Interviewer: The target is a lysozyme with this sequence: MTKPTRQMTKRGTELLIAREGSRSKMYLDSAGLPTIGVGHLLTRSELSSGKLYINGIAVRWRDGLSNDQIVHLFDHDNDVAETAVDSLIKVELADHQFDALASFTFNVGVDALRRSSLRRLLNAGDYAVVPDQLRRWIYAAGQPVLRNRREEEVRQWMTPYAA

The starting design is a 66-residue minibinder: MSAEALRRLREARRKLERLGMKVRRERAFLVLKNQLGLLFVLDSEGELWWVESEAEARAFIEERSR

Folding the sequences together gives this model.
């Protein structure tokens, strides 16, 4: 029986969606990158084909995504980030800490987390370095546009959820 | 092209240039390239299209300017 992957809290998920926004049609994000739905970065393959696969079904994204399609696309993308944090971080995380790292990973990608000093130092038990390690990740497509987002994630990392 | 459409394109151009995009206007459209070299066409209503080349951008605009 496969162990369930840790999931973000509802509050953490709502914060992530607020950070990303939601659009039914393609737009350019703050770094000029082609994006749709809740922060889904279109790959060159998706751009060329005009198609996304959502729950195994080909969707013609140029027609605009329905709300239901946006939710499913986000659930899939968020599951990838959640799975990455759950598998790559070997130390205990409180819910607000897990949610902050999932938000970070959603934004910068699984490979970035895997290769990061953040992952290495945190897995060695150094929780105190995480804020400064997050603050190193401010660039998207060569533009330093992520500073405010990192500070939000640092605040989330530092601030236990109310009981 | 209407004055309103031109105003929308000018505003969109300013915003896109602040993002680091290379932008030019061609008829009632903007042609723009991001830092990864991806090329797009934006119309005055704000709809965005990915194109593979400058030639495709021109063909796209020509077809829609008839």
């Amino acid at each position: 029986m496969t162990k369930p992957t840790r999931q973000m809290t509802k509050r953490g998920t709502e914060l992530l969606i607020a950070r990303e926004g939601s659009r039914s049609k393609m737009y350019l994000d703050s770094a000029g990158l082609p994006t749709i739905g809740v922060g889904h970065l279109l790959t060159r393959s998706e751009l060329s084909s005009g198609k996304l696969y959502i729950n195994g079904i080909a969707v013609r994204w140029r027609d605009g995504l329905s709300n239901d399609q946006i939710v499913h696309l986000f659930d899939h993308d968020n599951d990838v980030a959640e799975t990455a944090v759950d598998s790559l971080i070997k130390v205990e995380l409180a819910d607000h800490q897990f949610d902050a790292l999932a938000s970070f990973t959603f934004n910068v990608g699984v490979d970035a987390l895997r290769r990061s000093s953040l992952r290495r130092l945190l897995n060695a038990g150094d929780y105190a370095v995480v804020p400064d390690q997050l603050r190193r990740w401010i660039y998207a497509a060569g533009q330093p546009v992520l500073r405010n987002r990192r500070e939000e994630e640092v605040r989330q990392w530092m601030t236990p959820y109310a009981a | 092209m209407s004055a309103e459409a031109l105003r929308r394109l000018r505003e969109a151009r300013r915003k896109l240039e602040r993002l680091g995009m290379k932008v030019r206007r061609e008829r009632a459209f903007l042609v723009l390239k991001n830092q990864l070299g991806l090329l797009f066409v934006l119309d005055s209503e704000g709809e965005l299209w990915w194109v593979e080349s400058e030639a495709e951008a021109r063909a796209f605009i020509e077809e829609r300017s008839r």

Where do they meet?

Designer: Mainly along the target's strands and loops from K25 to P34. Binder M21, F40 and L48 gather around target L28, with the latter two also reaching target M26. Binder L19, L36 and L38 rest against target S30, L33 and P34, respectively. Binder N34 hydrogen-bonds to the backbone of target G32, binder E47 forms a salt bridge with target K25, and binder W50 meets L47 and S48 on a target helix. All structures and changes in binding described here are predictions, not measurements.

Interviewer: What does L19M do in the binder's first helix?

Designer: It is favored by the calculation and becomes the incumbent. Leucine and methionine both lie against target S30, so the partner is unchanged, though the more flexible methionine may fit that loop better. Binder L48 also gains a backbone hydrogen bond with target R62.

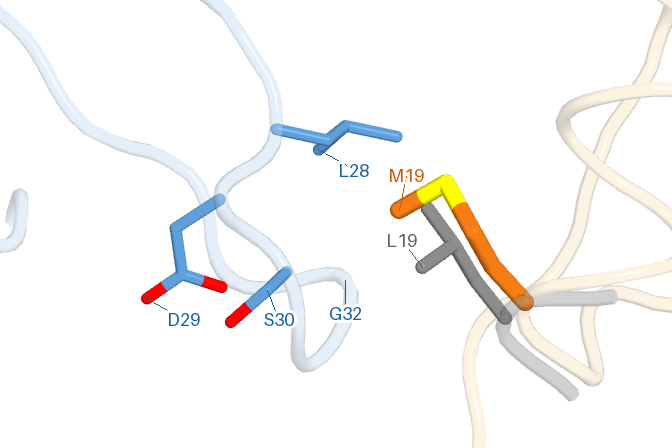
L19M is shown near target L28, D29, S30 and G32, with the old side chain gray, the new one orange and target residues blue. Dashes in these pictures mark polar contacts in a single prediction; the description keeps to bonds found in a majority of the models.

Interviewer: And W49M, on the binder's fourth strand?

Designer: That is predicted to be neutral, so the incumbent stays. Methionine takes over the tryptophan's contact with target R62. Binder M21 loses touch with target L28, and the backbone hydrogen bond from binder L48 disappears, without an evident net cost.

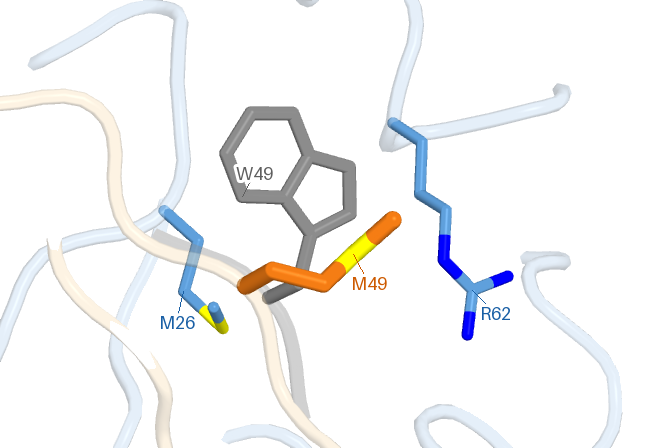
W49M is shown with target M26 and R62.

Interviewer: How does F40L fare on the third strand?

Designer: It brings a large predicted loss. The binder's phenylalanine covers target L28 and P34 in the incumbent, whereas the leucine candidate cannot be placed reliably on the target. Leucine is still hydrophobic, which suggests that the ring's size or flat shape matters.

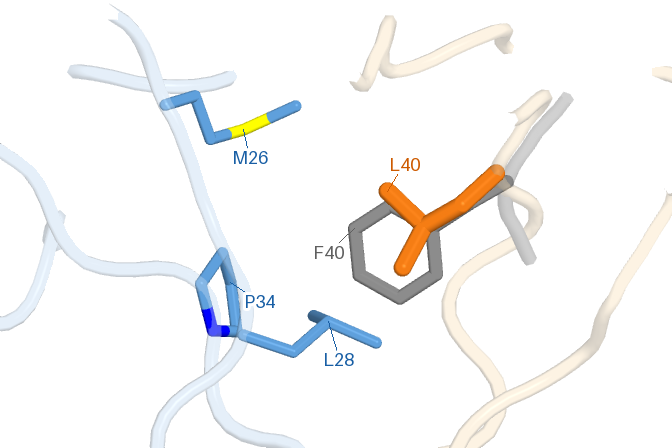
F40L is shown with target M26, L28 and P34.

Interviewer: What about W49T?

Designer: This is a predicted gain, and the incumbent now carries L19M+W49T. Tryptophan's packing against target R62 gives way to a glancing contact between threonine and target M26, and binder L48 loses its backbone hydrogen bond to that arginine. The contacts do not explain the gain, though threonine's general preference for strands may contribute.

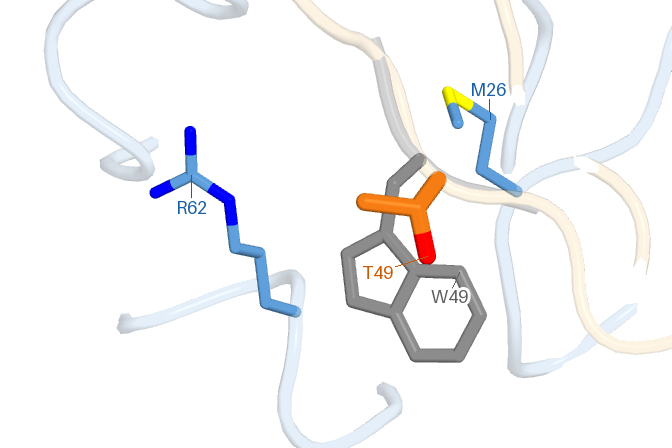
W49T appears beside target M26 and R62.

Interviewer: What happens with N34V, on the second strand?

Designer: The calculation strongly disfavors it. Binder N34 hydrogen-bonds to the backbone of target G32, and with valine no dependable binding arrangement emerges. Valine's side chain cannot make that bond, so the edit probably removes a polar anchor that helps position the binder.

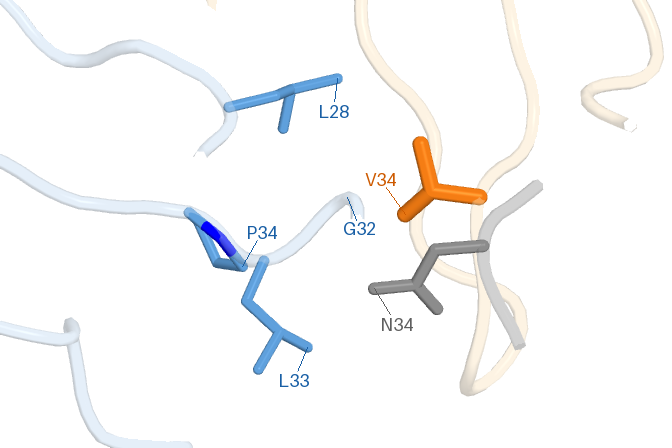
N34V is shown with target L28, G32, L33 and P34.

Interviewer: And M21S, in the loop after the first helix?

Designer: It is predicted to be strongly deleterious. Binder M21 lies against target L28, while serine makes no lasting contact with the target. A short, polar side chain seems a poor substitute for methionine's long, nonpolar reach.

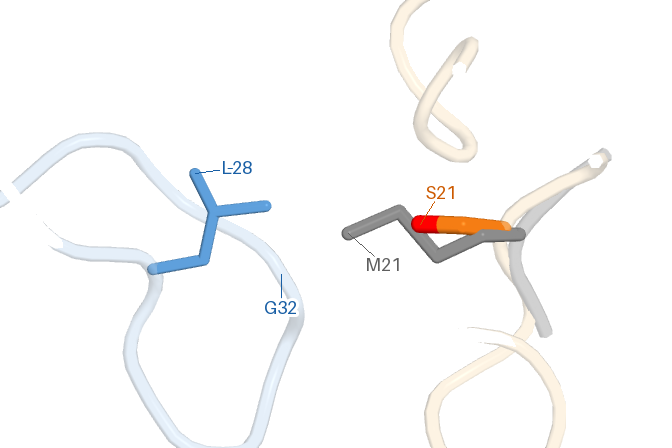
M21S is shown with target L28 and G32.

Interviewer: How does T49I compare with the incumbent?

Designer: It is disfavored, so threonine stays. Both side chains only graze target M26, but this candidate loses the salt bridge between binder E47 and target K25, which may account for the cost. Isoleucine also suits strands, so strand preference alone cannot explain threonine's advantage.

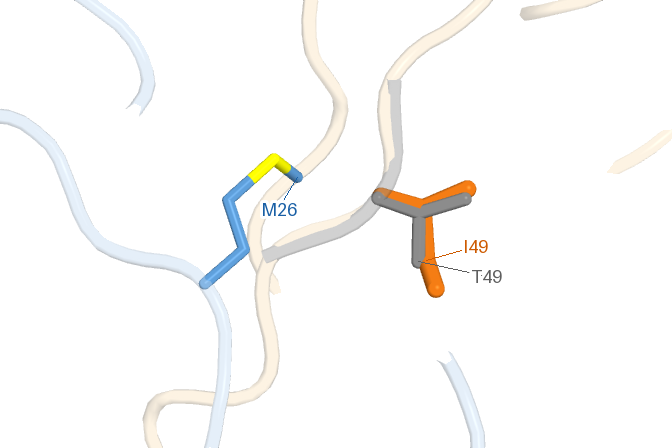
T49I appears beside target M26.

Interviewer: What does M19Q do?

Designer: The result is a predicted loss. Methionine's packing against target S30 is exchanged for a hydrogen bond from glutamine to the backbone of target D29. A polar group must shed water to make such a bond, and here the bond may not repay both that cost and the lost packing.

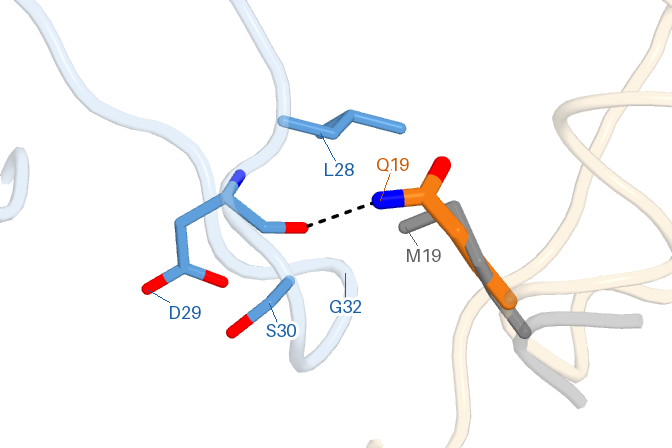
M19Q is shown with target L28, D29, S30 and G32.

Interviewer: K33E reverses a charge on the binder's second strand. What follows?

Designer: Predicted binding is essentially unchanged, and the edit is not kept. Neither lysine nor glutamate holds a contact with the target, which is probably why the charge matters so little, even next to binder N34.

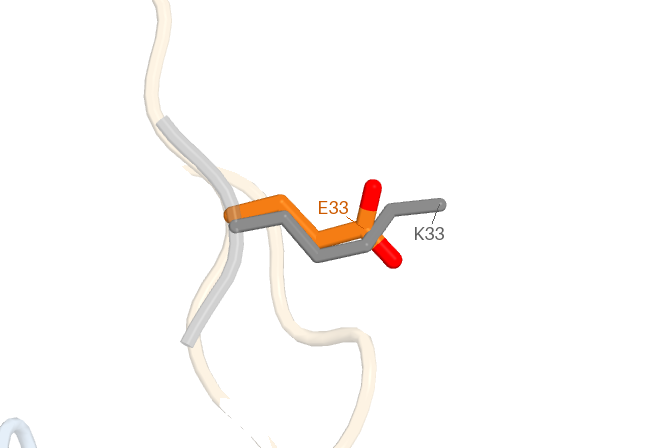
K33E is shown with no target residue close enough to draw.

Interviewer: And L36I, in the nearby binder loop?

Designer: It is predicted to be neutral, so leucine remains. Either side chain sits against target L33. They have the same size and similar hydrophobicity, and this contact apparently tolerates the difference in branching.

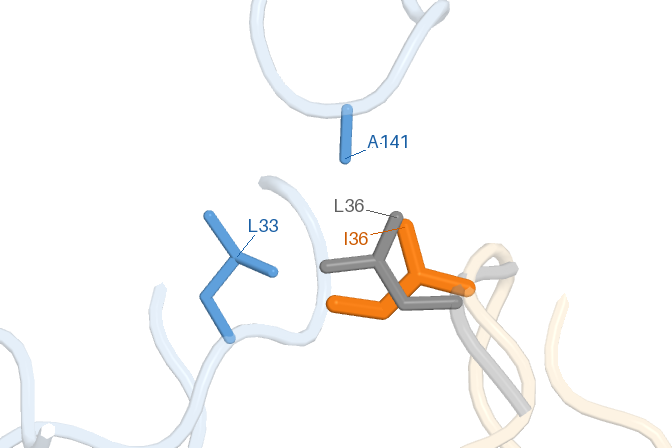
L36I is shown with target L33 and A141.

Interviewer: What about L48D, on the fourth strand?

Designer: It is strongly disfavored by the calculation. Binder L48 spans target M26, Y27 and L28. Aspartate keeps the Y27 contact, forms a salt bridge and a backbone hydrogen bond with target R23, and hydrogen-bonds to the backbone of target L28. But the binder shifts: its M19 reaches target A31, its W50 trades target S48 for M26 and W61, and its E47 loses target K25. The new polar bonds apparently cannot make up for placing a charge on a hydrophobic patch and disturbing the surrounding fit.

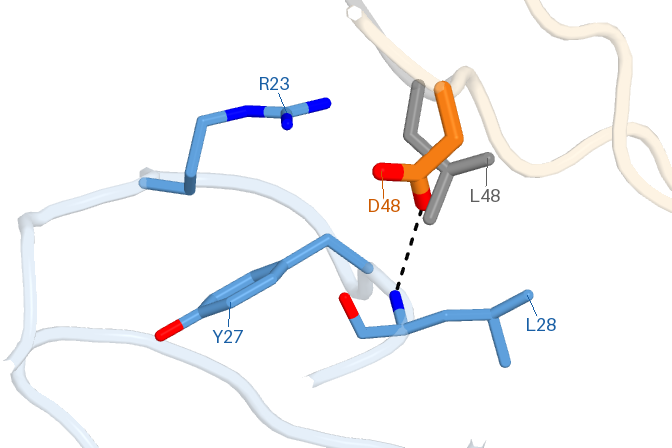
L48D is shown with target R23, Y27 and L28, with the earlier binder laid onto the candidate's pose.

Interviewer: How does M21F fare?

Designer: The predicted loss is large. Phenylalanine retains methionine's contact with target L28 and adds target G32, so the contacts alone do not explain it. Perhaps a rigid ring fits poorly where a flexible chain can adapt. Touching more of the target need not mean fitting it better.

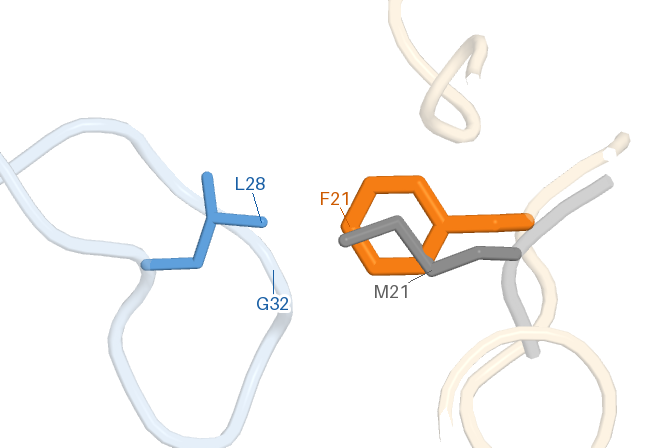
M21F appears beside target L28 and G32.

Interviewer: What is the outcome for F40V?

Designer: It is predicted to be highly deleterious. In the incumbent, binder F40 bridges target M26, L28 and P34, while the valine candidate has no well-defined placement. Valine is probably too short to span those nonpolar side chains.

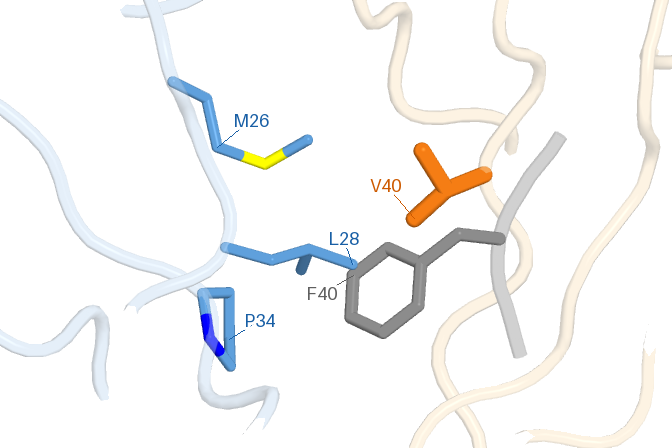
F40V is shown with target M26, L28 and P34.

Interviewer: And F40I?

Designer: That too is heavily disfavored. The ring's contacts with target M26, L28 and P34 again give way to an uncertain complex. Isoleucine has one more carbon than valine, but it presumably still lacks the broad face this patch accommodates.

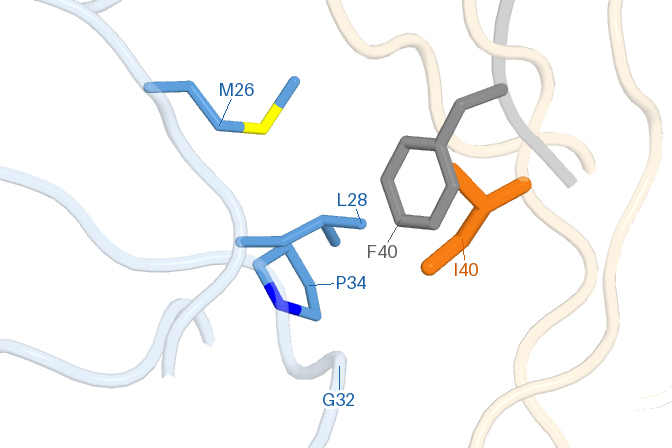
F40I is shown with target M26, L28, G32 and P34.

Interviewer: What does M21A give?

Designer: A large predicted loss. Alanine gives up methionine's contact with target L28 and finds no stable replacement. Since alanine is nonpolar, serine's polarity is unlikely to be the whole problem here. Taken with phenylalanine, these edits suggest that the position needs both reach and flexibility.

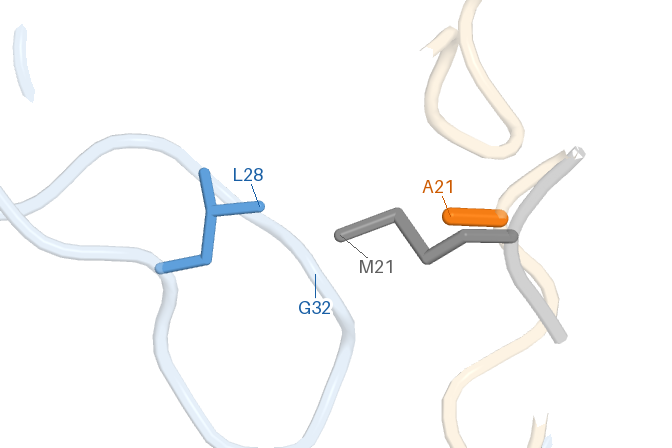
M21A is shown with target L28 and G32.

Interviewer: What happens with W50E, on the fourth strand?

Designer: The calculation disfavors it by a wide margin. Binder W50 lies against target R44, L47 and S48, and with glutamate the binder's position becomes uncertain. A carboxylate could in principle pair with the arginine, but it offers little to cover the leucine, so lost nonpolar packing is a likely cause.

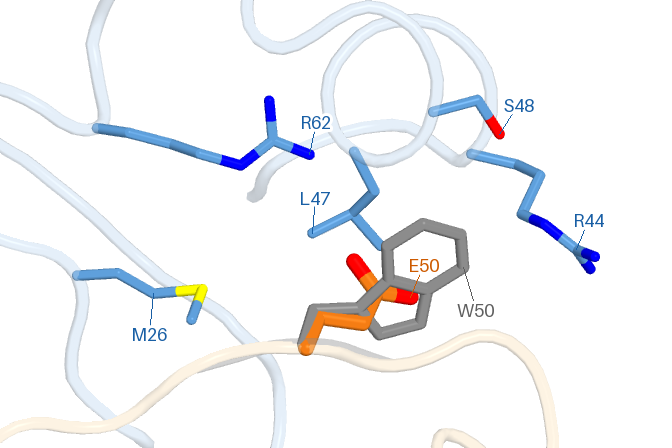
W50E is shown with target M26, R44, L47, S48 and R62, with the candidate laid onto the earlier design's pose.

Interviewer: How about F40H?

Designer: It is predicted to be strongly deleterious. Phenylalanine's packing on target M26, L28 and P34 is replaced by a complex too uncertain to interpret. Histidine is flat and aromatic but smaller and more polar, so a ring alone seems insufficient.

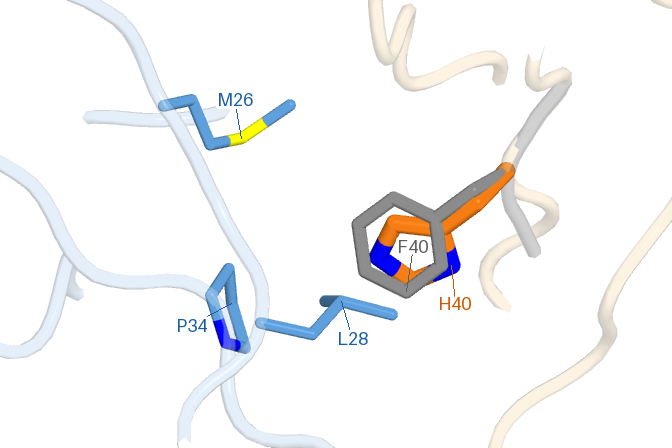
F40H is shown with target M26, L28 and P34, with the candidate laid onto the earlier design's pose.

Interviewer: And L32W, on the binder's second strand?

Designer: That is a predicted loss. Tryptophan, like leucine, only brushes target L28. Binder Q35 gains a hydrogen bond to the backbone of target A31 and a contact with target A141, but binder F40 loses target L28. The extra bulk may disturb central packing that is worth more than those additions.

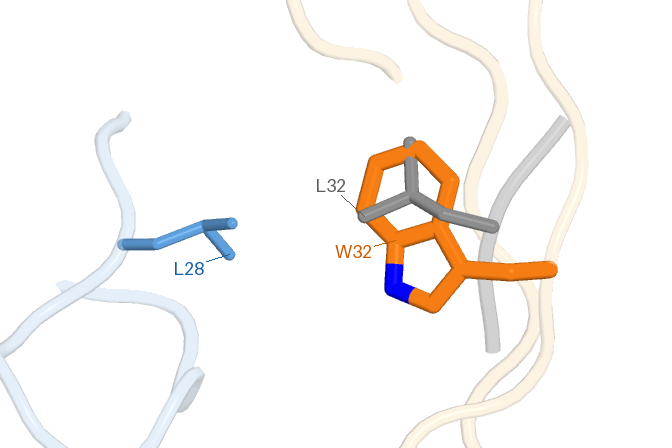
L32W appears beside target L28.

Interviewer: What does W50F do?

Designer: It is predicted to be beneficial and becomes the incumbent. Phenylalanine keeps tryptophan's contacts with target R44 and L47 but leaves target S48, which now hydrogen-bonds to binder E52. The smaller ring may preserve the useful packing while making room for that polar partner.

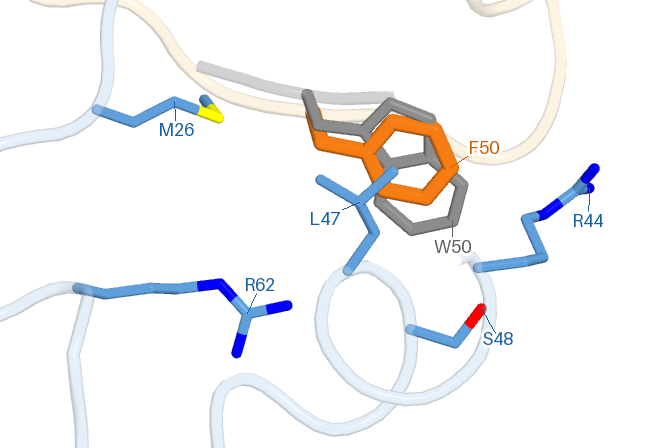
W50F is shown with target M26, R44, L47, S48 and R62.

Interviewer: Which candidate is best overall?

Designer: L19M+W49T+W50F, with a large predicted gain over the start and a confidently modelled interface. Its sequence is: MSAEALRRLREARRKLERMGMKVRRERAFLVLKNQLGLLFVLDSEGELTFVESEAEARAFIEERSR

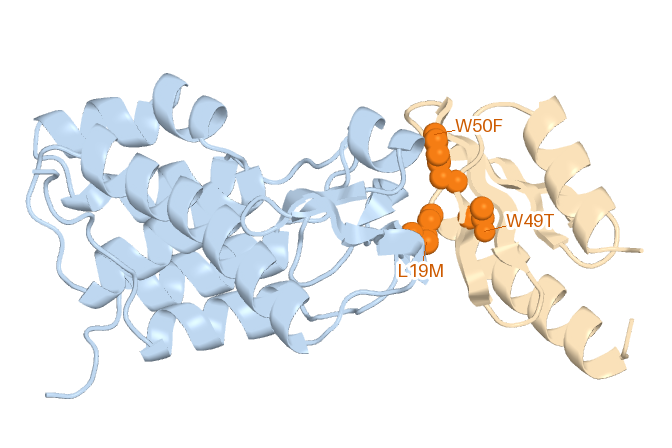
The whole final complex is shown with the target pale blue, the binder pale orange and the side chains changed by L19M+W49T+W50F as orange spheres.

Interviewer: What does this target want from a binder?

Designer: The predictions favor closely fitted hydrophobic cover for target M26, Y27, L28 and P34. On the binder, that means phenylalanine's broad nonpolar ring at 40, leucine at 48 and a long, flexible methionine at 21. Binder L36 and L38 extend the cover over target L33 and P34, and isoleucine serves about equally at 36. Methionine is favored at binder 19 beside target S30, threonine at 49 despite its minimal contact, and phenylalanine at 50 against target R44 and L47.

Around that packing, the predictions favor keeping binder N34 bonded to the backbone of target G32. The best model also pairs binder E47 with target K25, and binder E52 with target R44 and S48, though no edit tests either glutamate directly.

They disfavor smaller or more polar replacements for binder F40, short or rigid side chains at 21, negative charge at 48 or 50, and loss of the amide at 34. Glutamine at 19, tryptophan at 32 and isoleucine at 49 are also predicted losses. In these models, added hydrogen bonds do not pay when they come at the expense of the central nonpolar fit.